# Side-chain swaps in a minibinder against a putative RNA-binding S4 protein

The target is putative RNA-binding S4 from Rhodospirillales.

Target sequence: MKEDRHPAASGADDAAIAAQRLDLWLWCARFARHRPDCARMAQDGLVRINRQRTEKAHALVRRGDVLTLPGAGDHGVMVVRVLGLVPRRGSATLARLLYDIVPEQAEAG

Starting minibinder: MNLSKEEILERFRELYEEYRKKAEKGEMASEAKLKALYEELEKVAREQHPQFVEAVEDIFEGLFGLVTEPLSPYGPEPEIALAEAYLEELAELQ

The predicted pose of the binder on its target:
């Protein structure tokens, strides 16, 4: 078997997950407290996946996708890169491992 | 009203069974019914069993998956599994 790099053998990442519903991922990553709010965020067209707006709570998210989400209040947008997919929501510390914040300082100045 | 952990769990399990059967038939479930049950049982937990509040919230979030998309390309099994896992977690708490 030729393996470039093995993921950690802990198995906690549920390696079979290749794609996940947007509303579930947003909830697992703690971008809203309740899953209905995550679903509404998507259904209201407030989320972009790789720069394309979706209106479906069940749109699929994969590792490496870049999501554009509403920022706090009316302060613009938050851009994150998906780092992980998990089957259920965990602690706030674990949720922070699911994404990285993409700086937008260079955006059109 | 006072409810034991087992009574809270039974109330959620009754709704879960209804929603699971609907999901397996491709039928939509009531979001309003779930929200009403959650509001009642979360208040009971917050007032009487604060150690269960997070688990009660988790059950609500798991059951919501059966409401929002009972049909998927792969069927409802992932959402059923999530809901069952959260029900089991409350059952195992002391």
């Amino acid at each position: 078997m030729k393996e470039d790099r093995h993921p950690a053998a802990s198995g906690a990442d549920d390696a079979a997950i290749a794609a996940q519903r947007l509303d579930l991922w947003l909830w697992c990553a703690r971008f809203a407290r309740h899953r209905p709010d995550c679903a509404r965020m998507a259904q209201d067209g407030l989320v972009r996946i790789n720069r394309q707006r979706t209106e479906k709570a069940h749109a699929l998210v994969r590792r490496g996708d870049v999501l554009t989400l509403p920022g706090a209040g009316d302060h613009g947008v938050m851009v994150v890169r998906v780092l992980g997919l998990v089957p259920r929501r965990g602690s706030a510390t674990l949720a922070r491992l699911l994404y990285d914040i993409v700086p937008e300082q260079a955006e059109a100045g | 009203m006072n409810l034991s952990k087992e009574e809270i769990l039974e109330r959620f399990r009754e709704l879960y069974e209804e929603y699971r059967k609907k999901a397996e038939k491709g039928e939509m479930a009531s979001e309003a019914k779930l929200k009403a049950l959650y509001e009642e049982l979360e208040k009971v937990a917050r007032e009487q069993h604060p150690q269960f509040v997070e688990a009660v919230e988790d059950i609500f979030e798991g059951l919501f998956g059966l409401v929002t998309e009972p049909l998927s390309p792969y069927g409802p099994e992932p959402e059923i599994a999530l809901a069952e896992a959260y029900l089991e977690e409350l059952a195992e708490l002391q």

All structures and effects described here are computational predictions, not laboratory measurements.

## Binder helix 4 and the end of helix 3

The starting design is the reference until a mutant outranks it and takes its place. The first swap, L82V, shortens a leucine in binder helix 4 that rests against target R88. Computed binding goes down, and the mutant cannot be placed reliably on the target. Valine may lack the reach to meet the arginine, and it also tends to suit a helix less well.

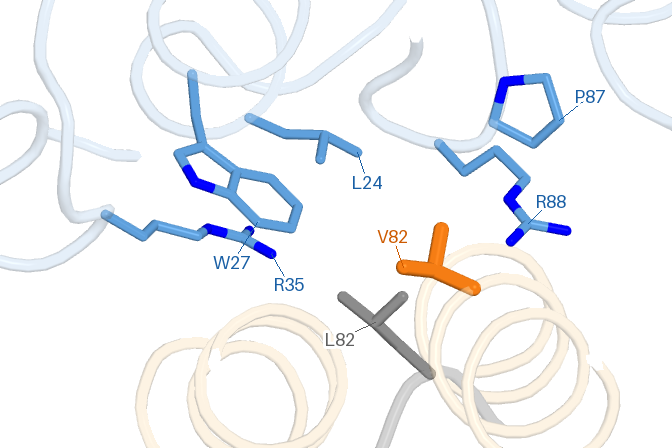
Binder swap L82V, with the old side chain in gray, the new one in orange, and target residues including W27, R35 and R88 in blue. Each close-up shows one of several predicted models, with close polar atoms joined by dashes; the text counts only contacts that most of the models share.

E69Y puts an aromatic ring in binder helix 3, replacing a glutamate that only grazes target R21 and H58. The predicted effect is negative. The mutant's position is uncertain, but a negative charge near these basic residues may help even without close contact.

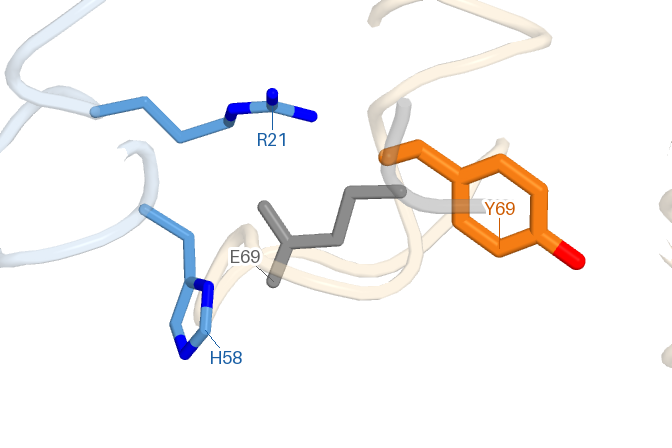
Binder swap E69Y, overlaid on the reference pose beside target R21 and H58.

Back in helix 4, A85Q lengthens an alanine that just brushes target R88. The swap is predicted to destabilize the complex, and no dependable arrangement emerges. Perhaps the small alanine leaves room that the arginine needs.

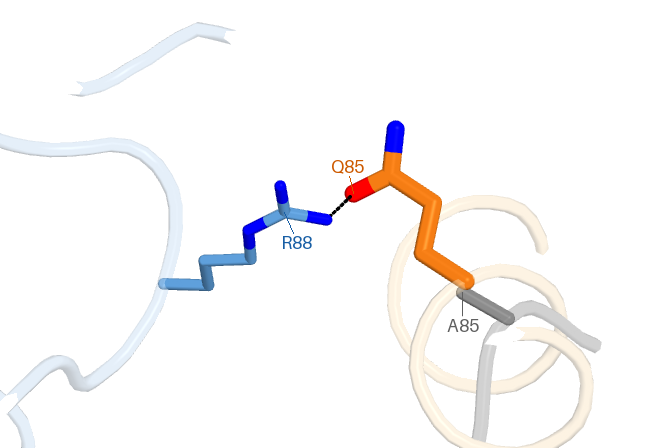
Binder swap A85Q next to target R88.

E79R reverses the charge of a helix 4 glutamate that forms a salt bridge with target R35. Computed binding goes down. With no trustworthy model of the new contacts, the likeliest explanation is electrostatic: an attractive pair gives way to arginines that repel each other.

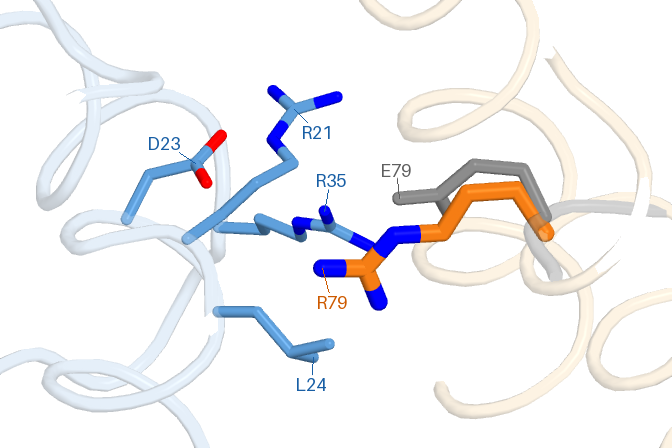
Binder swap E79R, overlaid on the reference pose near target R21, D23, L24 and R35.

A85I gives the alanine at the edge of target R88 a branched, nonpolar replacement. Its predicted effect is negative, and the binding geometry is unresolved. Since both glutamine and isoleucine fall short here, size looks a more likely cause than polarity. The starting design remains the reference.

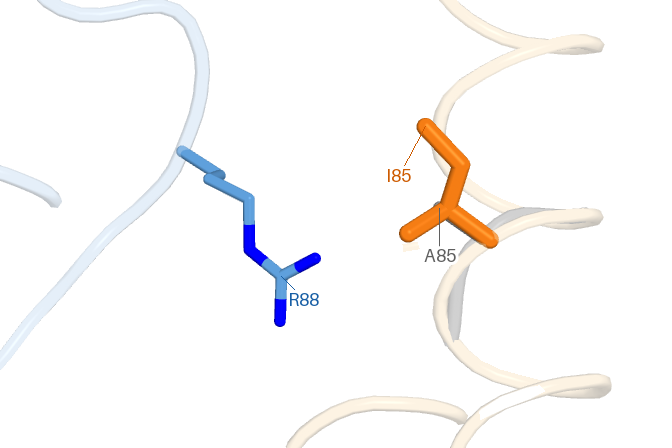
Binder swap A85I, overlaid on the reference pose by target R88.

## Nonpolar contacts in the loop and helices

Y74L changes a tyrosine in the loop between binder helices 3 and 4, where it has no consistent contact with the target. Computed binding goes up. The leucine settles against target L60, suggesting that its shape allows a hydrophobic contact that the flat ring misses. This mutant becomes the reference.

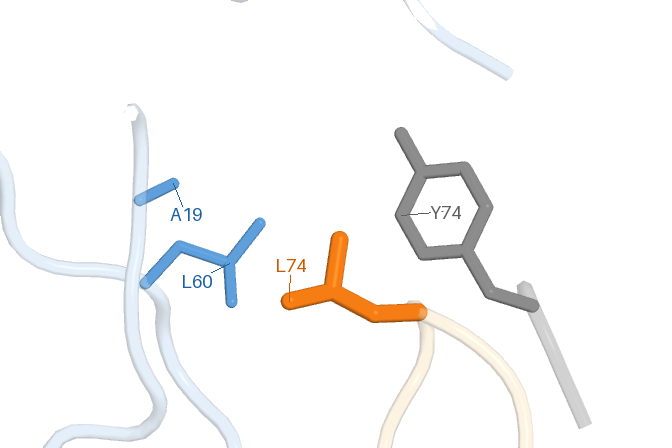
Binder swap Y74L with target A19 and L60.

F60Y adds a hydroxyl to a helix 3 ring that lies against target P36. This swap is predicted to stabilize the complex greatly. The tyrosine keeps the proline contact, and elsewhere binder L74 now reaches target Q20. The hydroxyl may suit a partly exposed site, though the contacts do not explain so large a gain. The reference now carries Y74L and F60Y.

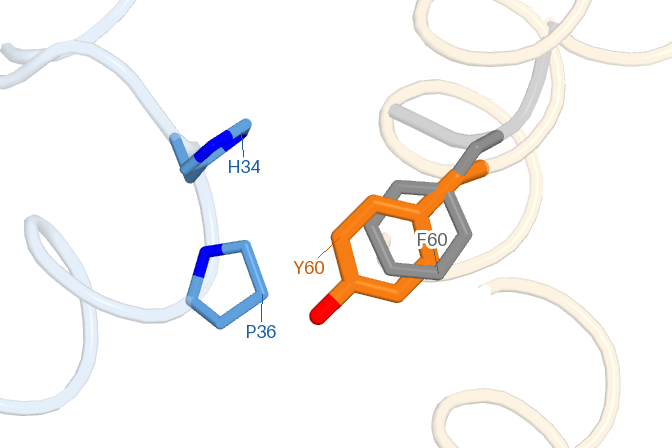
Binder swap F60Y with target H34 and P36.

L82F enlarges the helix 4 leucine that leans on target R88. Computed binding goes down sharply, leaving no clear placement for the binder. Taken with the smaller valine, this result suggests a space fitted to leucine, which a rigid ring may overfill.

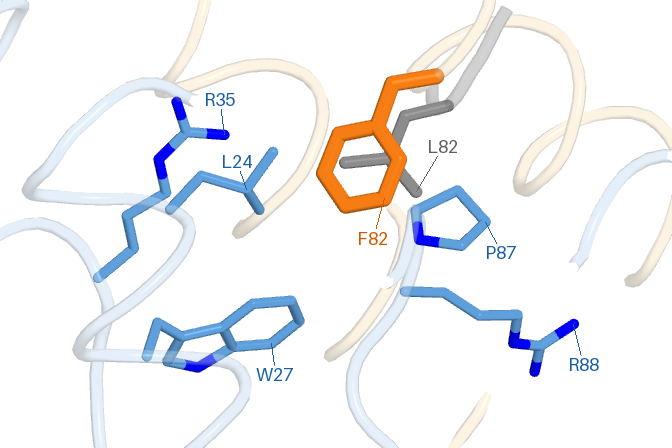
Binder swap L82F among target L24, W27, R35, P87 and R88.

In the reference, binder F64 on helix 3 sits against target R35, P36 and A39. F64M trades its ring for a flexible chain, and the predicted effect is strongly negative. The new contacts cannot be read with confidence. Methionine is still nonpolar, so the missing ingredient is probably the broad, rigid face of the ring.

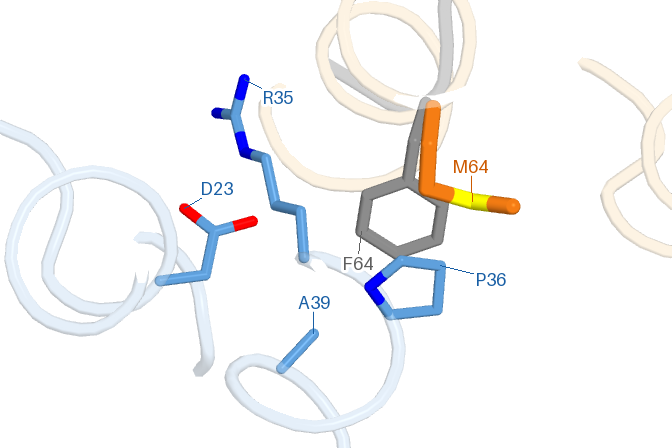
Binder swap F64M, overlaid on the reference pose at target R35, P36 and A39.

F64H offers the same patch, target R35, P36 and A39, a smaller and more polar ring. It is predicted to destabilize the complex severely, with no well-defined way of docking. Aromatic character alone seems insufficient, perhaps because histidine covers less surface and its nitrogens are costly to bury.

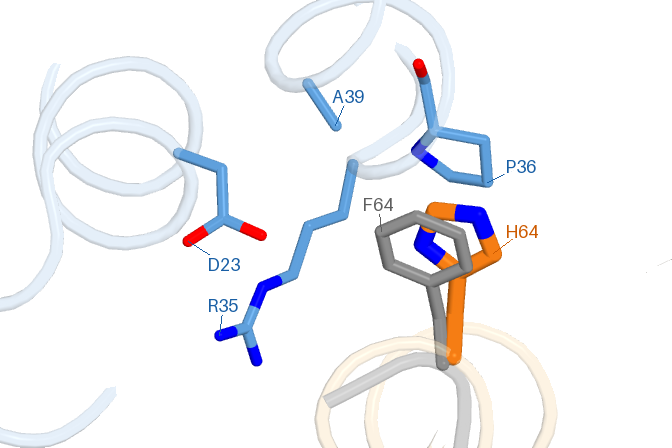
Binder swap F64H, overlaid on the reference pose near target D23, R35, P36 and A39.

## Binder helix 3 along target R33 to A39

E61Y replaces a glutamate that touches target W27 and H34 and hydrogen-bonds to both H34 and the backbone of R35. Computed binding goes down steeply, and the modelled arrangement is unreliable. A tyrosine may simply be too bulky for a position so close to the target's main chain.

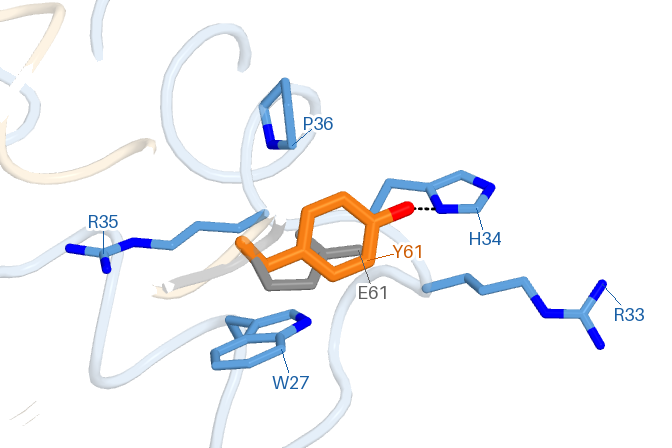
Binder swap E61Y facing target W27, H34 and R35.

E57Q removes a charge while nearly preserving shape. The binder's glutamate forms a salt bridge with target R33, and it also lies against target H34 and hydrogen-bonds to it. The predicted effect is large and negative. Glutamine holds no lasting contact, and the losses spread: the backbone of binder G65 loses its hydrogen bond to target R21, while binder L71 and L74 part from target H58 and Q20, respectively. In this reference, the charge may help hold the whole helix in position.

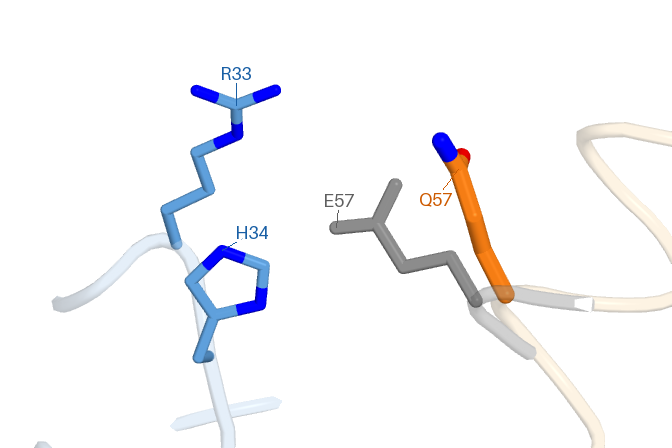
Binder swap E57Q beside target R33 and H34.

F64I places a branched aliphatic side chain where the binder's phenylalanine covers target R35, P36 and A39. Computed binding goes down by a wide margin, and the binder's location is left in doubt. Methionine, histidine and isoleucine together suggest that this site needs a side chain that is at once large, flat and nonpolar.

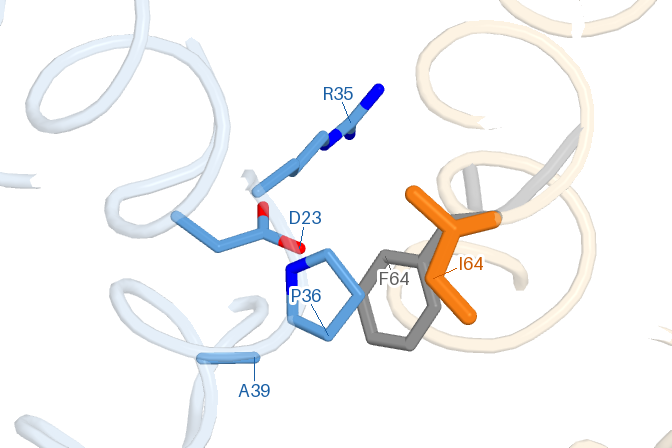
Binder swap F64I, overlaid on the reference pose against target R35, P36 and A39.

E61S shrinks and neutralizes the glutamate that contacts target W27, H34 and the R35 backbone. The swap is predicted to stabilize the complex. Serine keeps the backbone hydrogen bond, makes another to target W27, and nestles against both W27 and R35.

Target H34 also changes partners. It loses its hydrogen bonds to binder positions 57 and 61, gains one from Y38 in binder helix 2, and meets the ring of binder Y60. A small polar residue probably lets the surfaces fit more closely, which agrees with the poor result for tyrosine at position 61. E61S joins Y74L and F60Y in the reference.

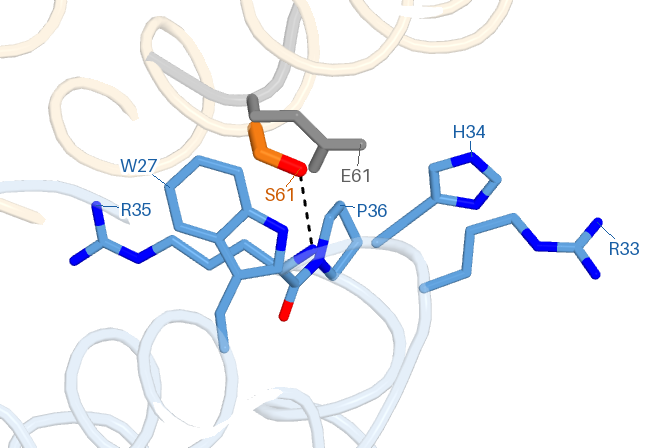
Binder swap E61S with target W27, H34 and R35.

E57T shortens and neutralizes a binder glutamate that, in this reference, simply rests against target H34. Computed binding is essentially unchanged, so the swap is not carried forward. Threonine only skims target R33 and H34. The contrast with E57Q may mean that position 57 matters less once H34 has other partners, although both the replacement and the reference differ between these mutants.

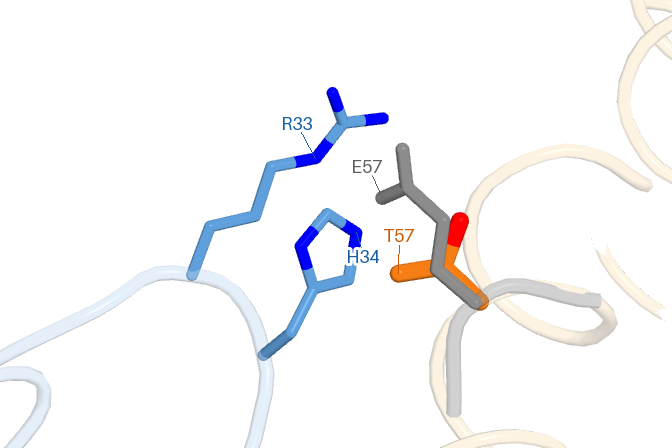
Binder swap E57T near target R33 and H34.

## The binder loop beside target L60

L74F puts a ring in place of the loop leucine that contacts target L60. The predicted effect is strongly negative, and the reference keeps its leucine. Phenylalanine finds no stable partner, and the hydrogen bond from the binder's G65 backbone to target R21 disappears. Tyrosine also fails to engage here, so the obstacle is probably the ring's shape more than the hydroxyl.

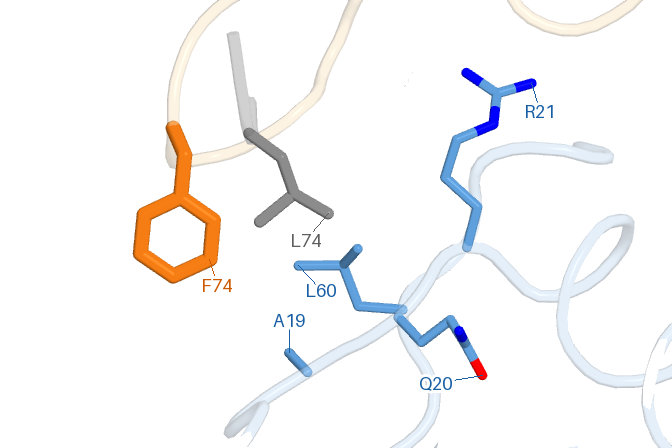
Binder swap L74F with target A19, Q20, R21 and L60.

## The interface as a whole

The best design in the series combines F60Y, E61S and Y74L, and its computed binding is far above that of the start.

Final minibinder: MNLSKEEILERFRELYEEYRKKAEKGEMASEAKLKALYEELEKVAREQHPQFVEAVEDIYSGLFGLVTEPLSPLGPEPEIALAEAYLEELAELQ

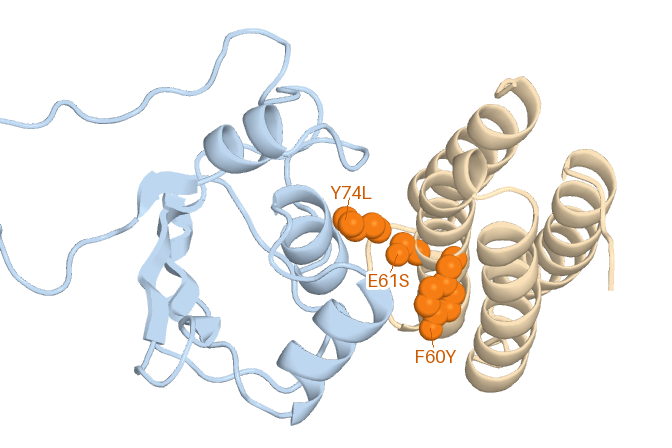
The whole final complex, with the target in pale blue, the binder in pale orange, and the side chains changed by F60Y, E61S and Y74L as orange spheres.

The predictions favor a binder that covers target H34 to A39 with aromatic rings: tyrosine at binder position 60, against H34 and P36, and phenylalanine at 64, against R35, P36 and A39. Between them, position 61 does best with a small serine that hydrogen-bonds to target W27 and the R35 backbone. Leucine is preferred at binder 74, against target L60, and at binder 82, against target R88.

The target's arginines call for acidic partners and room to lie against the binder. In the final model, binder E79 forms salt bridges with target R21 and R35, while binder L82, A85, Y86 and E89 surround target R88. The roles of Y86 and E89 rest on modelled contacts alone, since neither is swapped.

On the binder, the predictions argue against rings at 61, 74 and 82, a shorter side chain at 82, added bulk at 85, and flexible, polar or branched substitutes for F64. They also disfavor a positive charge at 79 and a tyrosine in place of E69. Glutamate remains the cautious choice at 57, although threonine does about as well when S61 is present.